Designing a nanobody against 6-carboxy-5,6,7,8-tetrahydropterin synthase

The target is 6-carboxy-5,6,7,8-tetrahydropterin synthase from Spirochaetota: MHSLMVKKDFIASHYLIGGDWGNESRPHAHRYVLELVLGGRTLNRHNYLVDIVEVEEVLTSLALRFKDKLLNELPEFEGQNPSIELFSRILCSAISERIAEVRISSLSVTLWENDSAWARYDISRE

The starting nanobody, numbered sequentially rather than by an antibody scheme: QVQLVESGGGLVQAEGSLRLSCLVSGDVDFSLLLGWYRQAPGKQREFVARIFVSGRTKYADSVRGRFTISKDNSKKTLYLQMGSLQPEDTAVYYCRLFDFRSYWGQGTQVTVSS

Computed backbone of the complex, before any changes:
Amino acid sequence: MHSLMVKKDFIASHYLIGGDWGNESRPHAHRYVLELVLGGRTLNRHNYLVDIVEVEEVLTSLALRFKDKLLNELPEFEGQNPSIELFSRILCSAISERIAEVRISSLSVTLWENDSAWARYDISRE
Amino acid sequence: QVQLVESGGGLVQAEGSLRLSCLVSGDVDFSLLLGWYRQAPGKQREFVARIFVSGRTKYADSVRGRFTISKDNSKKTLYLQMGSLQPEDTAVYYCRLFDFRSYWGQGTQVTVSS
């Protein structure tokens, strides 16, 4: 199994709803770090799993969608707390839709909201 | 609310040219990722070309060097210039936009006669 990791960071804001969260109930920013791991069993004729520049372009387009936004206002999060668990799932699904390379059999998104906390979502194509 | 409308398809002789257009309307970010796909009768829909936020383009091997994708952000219009057309290019051509969701147009028929 071959693996490739590409990562991208961006800053976005959110707040928590449905409780008394203190300062978390007011908009605040995080620097999110997205780590994408792509897995596959074979390489192409040039010994690549996938075109890494294409992957970087996909991550850039997604980062631009969320950069400097209040996540609570985006339709992906309508009425829900923008937790890193939910966000990692949203990102993984969006990446899977944008990267159709048949050689890719697995995708894993790890999303960090700070230096110590992450959530992960995995998609298997097998 | 969001609509992608393709136009410019038709019947053309082999080695001919066509230019497809896709007008995008509604509350979407046209600056993100866009592309063209096609579906021949009895086959699965396949990737043709895409244009990234950076302006970098990617093409399917079968059309590289013959097709050119471009866009006009002010007109919210995606284009596909198709040259050196062959009968194998006969298909319904669809535009696609990736925003919150992915959106598809209704398609425009391209028929290449030999």

Every structure and binding outcome here comes from prediction, and none has been measured.

Round 1. The binder's CDR3 takes three mutations: F to Y at position 98, D to H at 99 and S to N at 102. F98 rests against target E97 and R98, D99 pairs with target R65 and makes a backbone hydrogen bond to R98, and S102 hydrogen-bonds to target E97. In the prediction, the set appears to compromise binding severely. No reliable bound structure emerges. Losing the negative charge beside R65 may contribute, and the starting design remains the current lead.

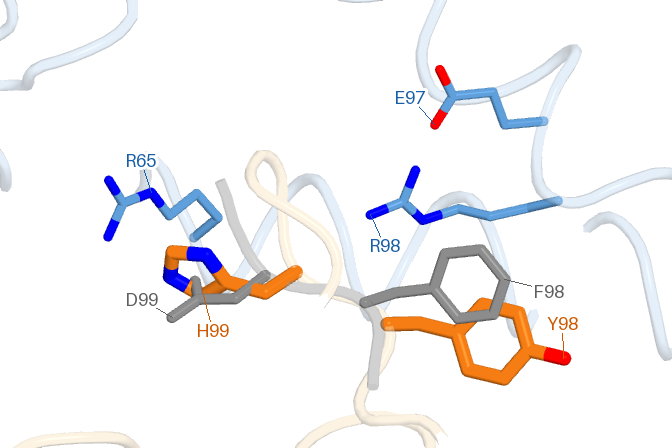
D to H at 99 and F to Y at 98, with old side chains gray, new ones orange, and target R65, E97 and R98 blue. Only one of the repeated predictions is pictured each time, with dashes for its possible hydrogen bonds; the description keeps to bonds found in a majority of the models.

Round 2. Next come R to D at position 56 and K to Y at 58, both in CDR2, with S to Y at 102. R56 forms a salt bridge with target D51 and touches target V53 and E57, K58 pairs with target E54, and S102 bonds to target E97. Think of this as a large downgrade to predicted binding. The nanobody cannot be placed with confidence, plausibly because it gives up positive charges facing an acidic patch.

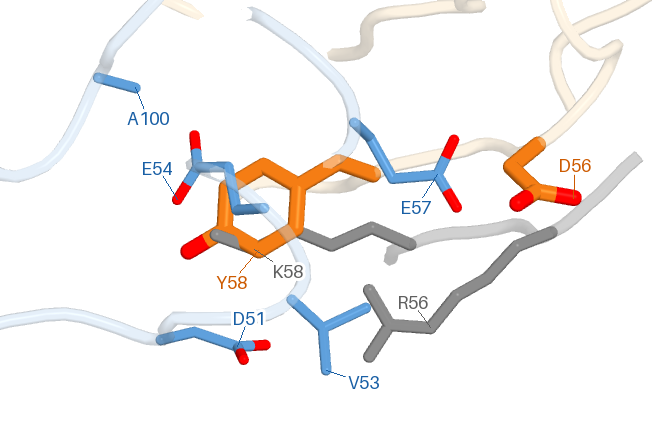
R to D at 56 and K to Y at 58, near target D51, E54 and E57.

Round 3. Within CDR2, F to H at position 52 joins R to Y at 56. F52 lies against target E54 and E57, while R56 reaches target D51, V53 and E57. Modelled binding seems far weaker than for the current lead. The complex is too uncertain to read, so the more polar ring at 52, the missing charge at 56, or both could be responsible.

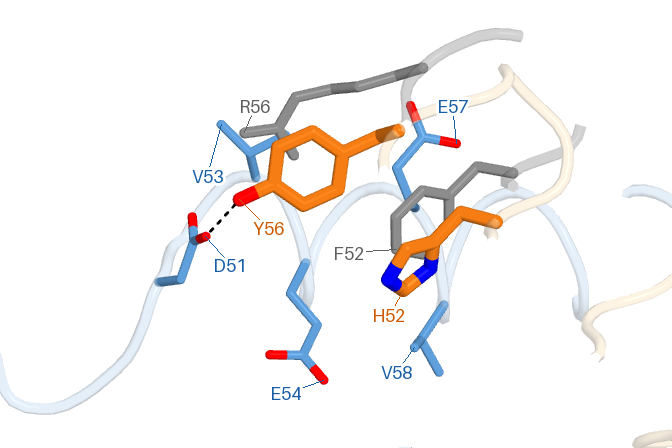
F to H at 52 and R to Y at 56, near target D51, E54 and E57.

Round 4. The mutations are D to Q at position 29, in CDR1, and F to H at 100, in CDR3. D29 has no stable partner, and F100 sits against target P75 and E76. I read the prediction as a large gain for binding, and this variant becomes the current lead. H100 keeps the same neighbours, Q29 grazes target R65, and binder L32 settles against that arginine. Binder V53 leaves target S61, and binder R56 loses its bridge to target D51. Better packing around R65 or a more polar ring beside E76 could explain the gain.

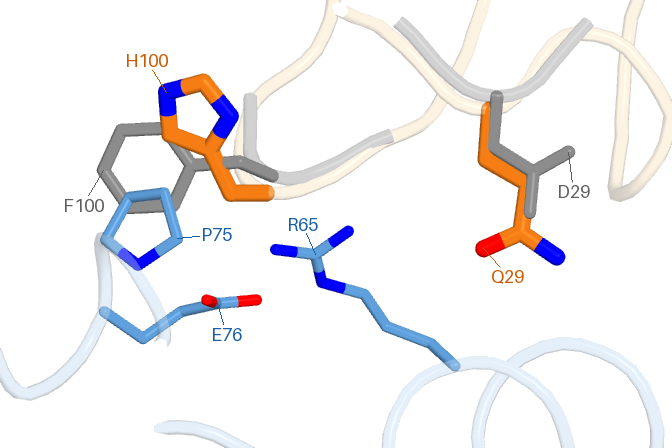
D to Q at 29 and F to H at 100, with target R65, P75 and E76.

Round 5. L to Y at position 33 changes a CDR1 residue that leans on target R98. By the calculation, it appears to weaken binding greatly. No dependable complex forms. A likely reading is that a rigid aromatic ring is too bulky for the space leucine occupies.

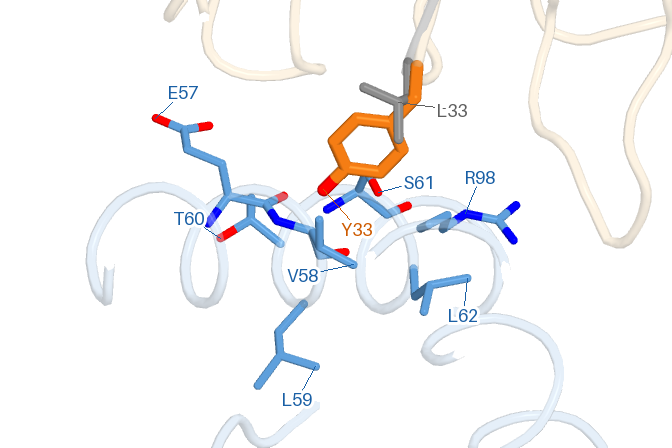
L to Y at 33, laid onto the earlier design's pose, with target V58, S61 and R98.

Round 6. F to Y at position 52 adds a hydroxyl to a ring that, in the current lead, lies against target E57 and V58. Count this as a steep downgrade to expected binding. Y52 still meets E57 but loses V58. The hydroxyl probably fits poorly near that nonpolar side chain and shifts the ring away.

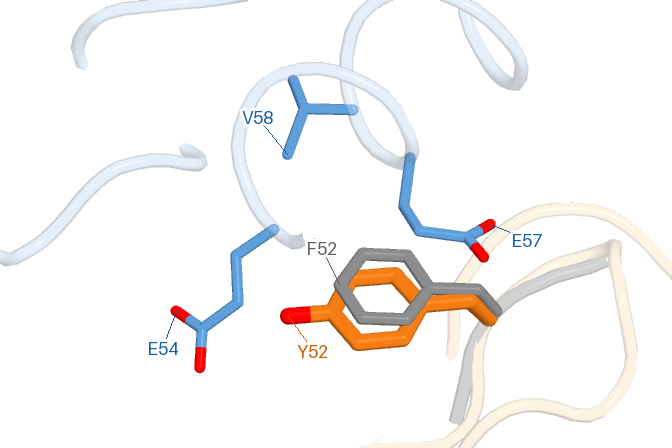
F to Y at 52, with target E54, E57 and V58.

Round 7. This round combines L to W at position 33, F to Y at 52 and D to E at 99. L33 touches target R98, F52 covers target E57 and V58, and D99 engages target R65 and R98. Predicted binding falls far below that of the current lead. The new contacts are unresolved. Rounds 5 and 6 make the aromatic substitutions the likely cause, so we learn little about E99.

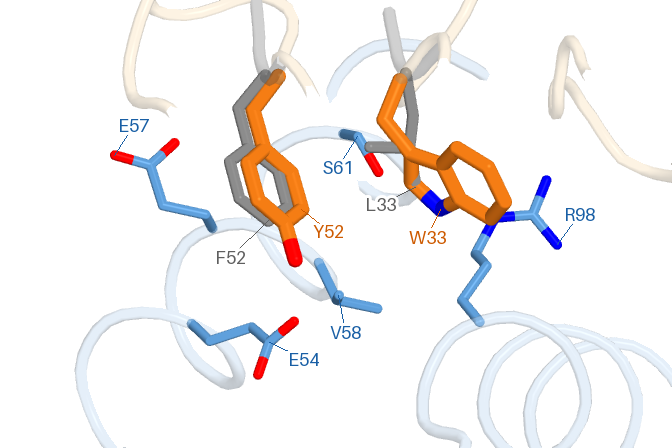
L to W at 33 and F to Y at 52, laid onto the earlier design's pose, with target E57, V58 and R98.

Round 8. R to H at position 50 replaces a CDR2 arginine that forms a salt bridge with target E54 and hydrogen-bonds to the backbone of target R98. The way I see it, this is a gain for predicted binding, and it is carried forward. H50 only brushes target R98 and A100, but the binder's framework residue F47 now rests on A100. The shorter side chain may let the surfaces settle together. A salt bridge does not always repay the cost of stripping water from its charges.

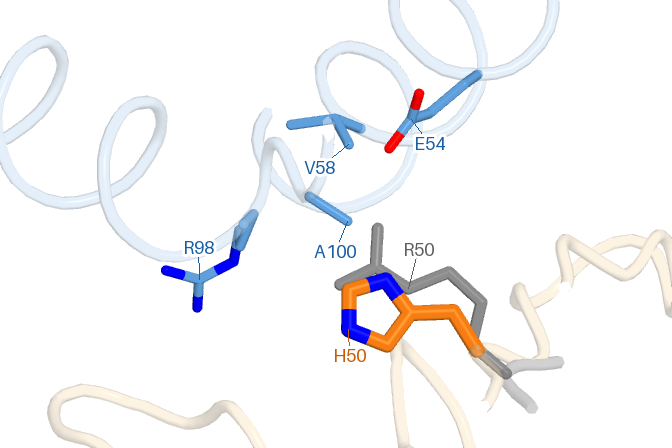
R to H at 50, with target E54, R98 and A100.

Round 9. H to Y at position 100 enlarges the ring lying against target P75 and E76. Per the model, it appears to reduce binding. Y100 keeps both neighbours and also reaches target R65, so the contacts alone do not explain the decline.

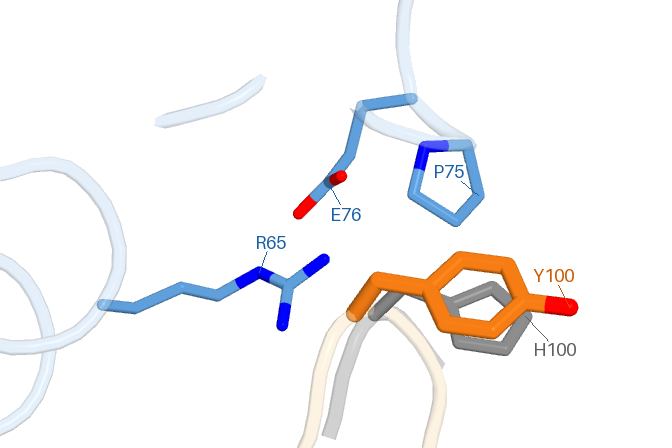
H to Y at 100, with target R65, P75 and E76.

Round 10. F to M at position 98 puts a flexible chain where the binder's ring meets target E97 and R98. Think of it as a major downgrade to computed binding. M98 still touches target R98 and adds a backbone hydrogen bond to it, but loses E97. Binder L32 also lifts away from target L64 and R65, which suggests that the ring helps position the neighbouring loop.

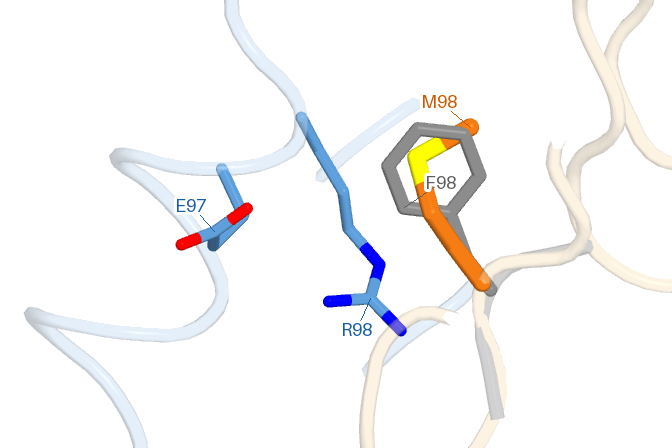
F to M at 98, with target E97 and R98.

Round 11. L to N at position 32, in CDR1, comes with S to R at 54, in CDR2. L32 nestles against target L64 and R65, and S54 hydrogen-bonds to target E57. Expected binding seems weaker than for the current lead. N32 finds no lasting contact, and R54 touches E57 without the hydrogen bond. Binder R56 switches its salt bridge from target E57 to D51, and binder V53 leaves target L64. Either the lost nonpolar packing or the disturbance around E57 could account for the drop.

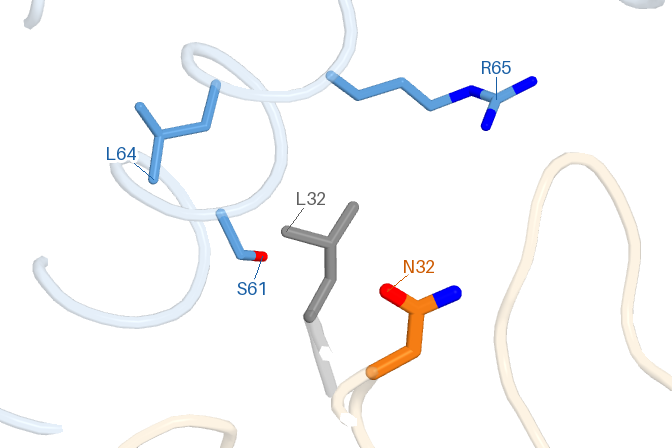
L to N at 32, with target S61, L64 and R65.

Round 12. The mutations are S to G at position 31, in CDR1, with H to R at 50 and V to Y at 53, in CDR2. S31 has no regular partner, H50 skims target R98 and A100, and binder V53 touches target L64. I take this as a loss for predicted binding. G31 stays out of contact and Y53 keeps L64. R50 recovers its earlier polar bonds and binder K58 pairs with target D51, but binder F47 leaves A100. Given round 8, the returning arginine is the likeliest cause.

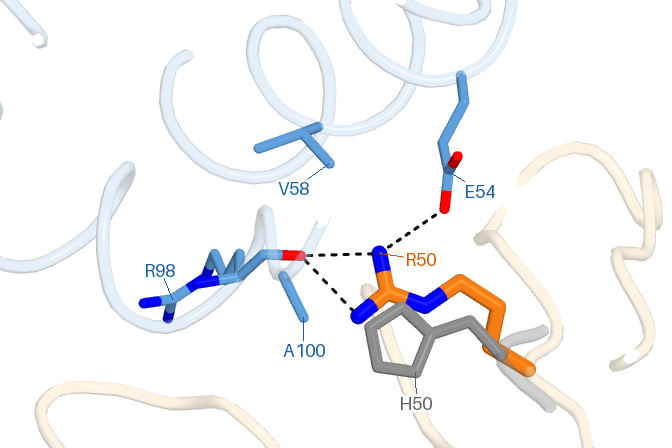
H to R at 50, with target E54, R98 and A100.

Round 13. Each CDR changes: L to M at position 33, V to Y at 53 and D to E at 99. L33 contacts target R98, binder V53 meets target L64, and D99 bonds to target R65 and R98. In the prediction, the combination appears to boost binding, and it becomes the current lead. All those contacts persist, and E99 also lies against R65. Glutamate's extra reach may help, and flexible methionine may fit where rings did not, but no mutation can be credited alone.

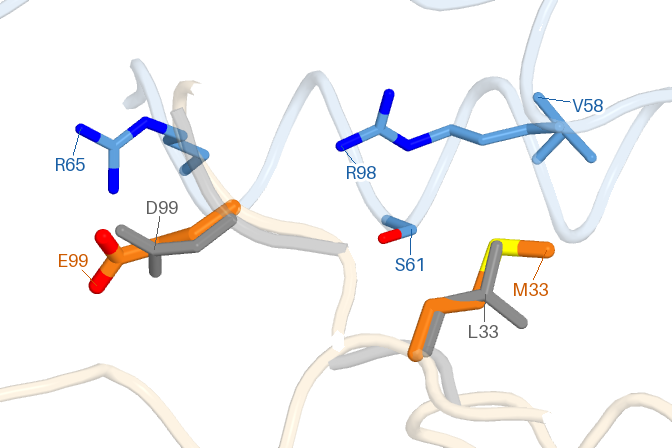
L to M at 33 and D to E at 99, with target R65 and R98.

Round 14. R to K at position 56 is paired with F to L at 98. R56 lies along target V53 and forms a salt bridge with target E57, while F98 rests on target R98. Regard the pair as a large downgrade to modelled binding. No trustworthy arrangement is found. Since charge and hydrophobicity are preserved, the flat shape of the arginine tip or the phenyl ring may be what matters.

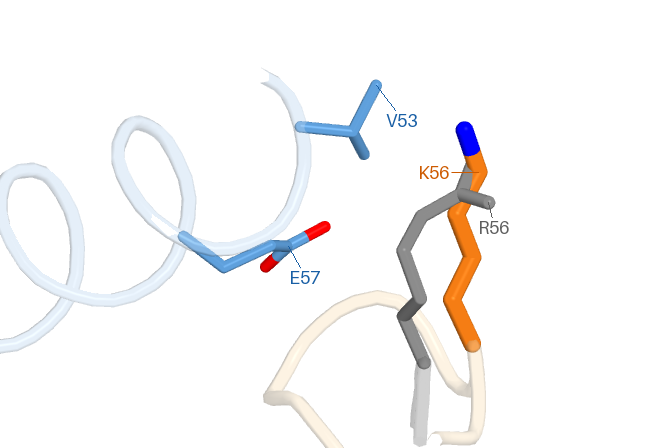
R to K at 56, with target V53 and E57.

Round 15. Q to D at position 29 and H to F at 100 restore the starting residues. Q29 now hydrogen-bonds to target R65, and H100 touches target P75 and E76. Computed binding seems weaker than for the current lead. F100 keeps its neighbours, but D29 disengages, binder L32 leaves target L64 and R65, and binder E99 loses its packing against R65. New contacts from binder F52 to target E54 and binder K58 to target E101 apparently do not compensate. This agrees with round 4, again without separating the two positions.

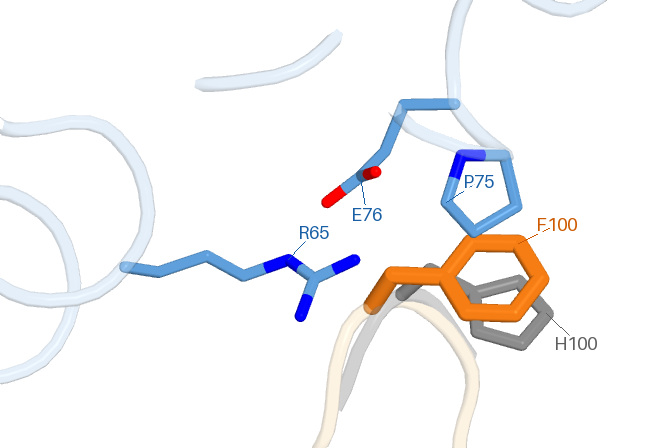
H to F at 100, with target R65, P75 and E76.

Round 16. Here we have F to N at position 52, K to Y at 58 and, in CDR3, R to F at 96. F52 covers target E57 and V58, while K58 and R96 form salt bridges with target E54 and E97 respectively. To my eye, the prediction is a heavy loss for binding. The binder has no settled placement, perhaps because nonpolar packing and charge pairing are removed together.

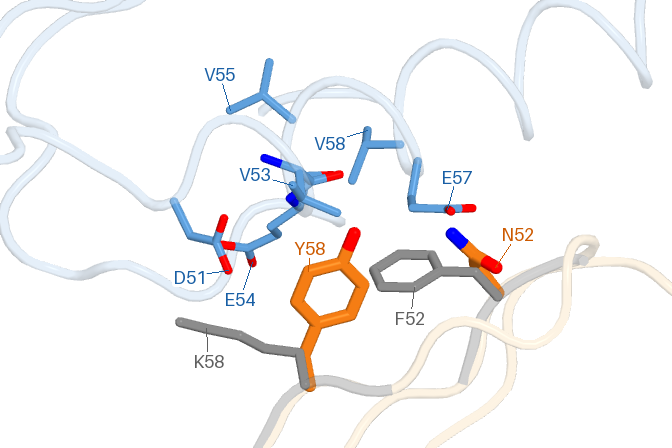
F to N at 52 and K to Y at 58, laid onto the earlier design's pose, with target E54, E57 and V58.

Round 17. F to L at position 52 and F to P at 98 replace two rings, the first against target E57 and V58, the second against target R98. Per the calculation, they appear to impair binding severely. The bound geometry is uncertain. Leucine may not fill the ring's place, and proline may distort CDR3.

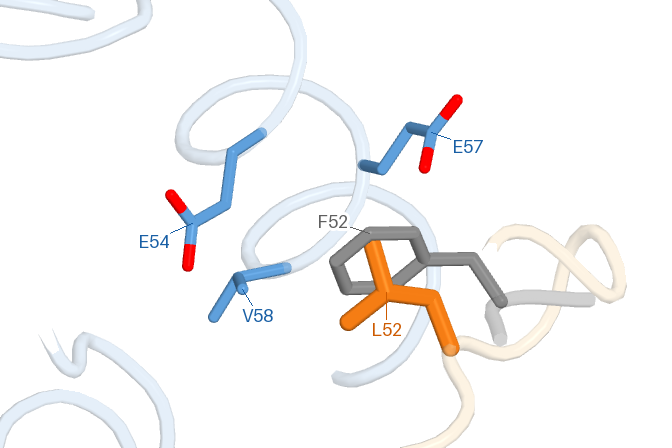
F to L at 52, with target E54, E57 and V58.

Round 18. S to L at position 54 accompanies R to G at 96. S54 hydrogen-bonds to target E57, and R96 pairs with target E97. Think of this as a sharp downgrade to predicted binding. L54 only grazes E57, and G96 holds no contact. Binder L32 also loses target L64, and binder F52 loses target V58, suggesting that one or both polar contacts help keep the nonpolar ones aligned.

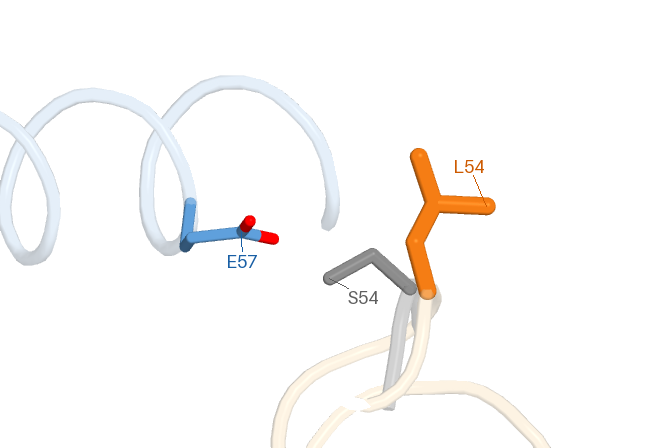
S to L at 54, with target E57.

Round 19. F to A at position 98 puts a methyl group in place of the side chain resting on target R98. Modelled binding seems much weaker than for the current lead. No convincing complex remains. Together with round 10, this single mutation suggests that the position needs the broad face of a phenyl ring.

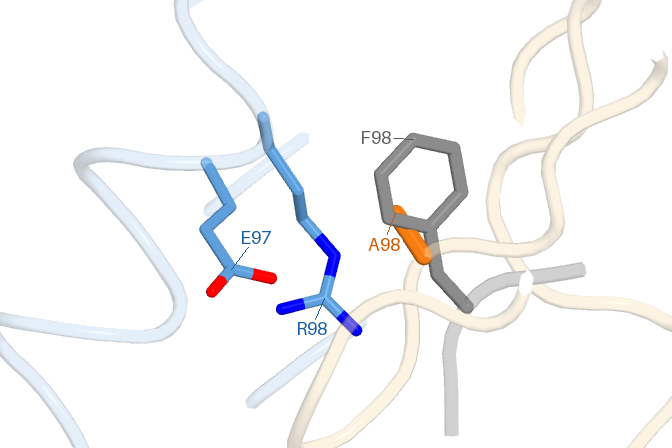
F to A at 98, with target E97 and R98.

The best design is the lead from round 13, predicted to bind far better than the start and with a confidently modelled interface. It carries Q29 and H100 from round 4, H50 from round 8, and M33, Y53 and E99 from round 13.

Its sequence is: QVQLVESGGGLVQAEGSLRLSCLVSGDVQFSLMLGWYRQAPGKQREFVAHIFYSGRTKYADSVRGRFTISKDNSKKTLYLQMGSLQPEDTAVYYCRLFEHRSYWGQGTQVTVSS

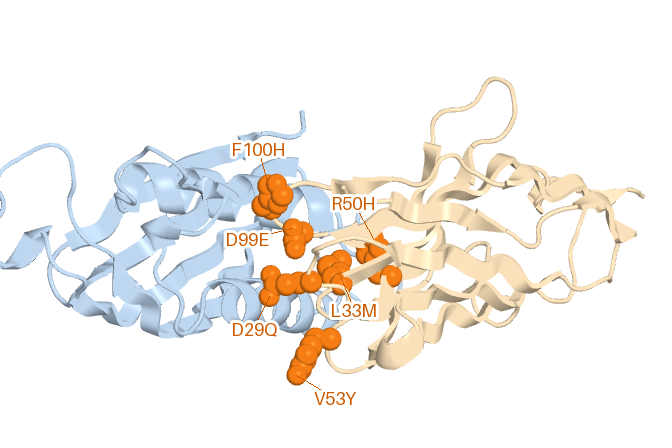
The whole final complex, with the target pale blue, the binder pale orange, and side chains that differ from the start as orange spheres.

What does this target want from a binder? The predictions most clearly favor phenylalanine at binder position 52, against target E57 and V58, and at 98, against target R98. Single mutations also favor histidine over arginine at 50, where binder F47 then meets target A100, and histidine over tyrosine at 100, beside target P75 and E76. Position 33 suits a nonaromatic, nonpolar chain such as leucine or methionine.

The remaining preferences rest on grouped mutations and are less certain. The predictions favor binder R56, K58 and R96 facing target E57, E54 and E97 respectively, supported by small hydrogen-bonding serines at 54 and 102. Around target L64 and R65, they favor an acid at binder position 99, glutamine at 29 and leucine at 32, with tyrosine accepted at 53.

The predictions argue against a bulky ring at 33, a hydroxyl on the ring at 52, loss of the ring at 98, and removal of the positive charges at 56, 58 and 96. They also caution against valuing a contact for its own sake, since both the salt bridge at 50 and the wider reach of tyrosine at 100 come with weaker computed binding.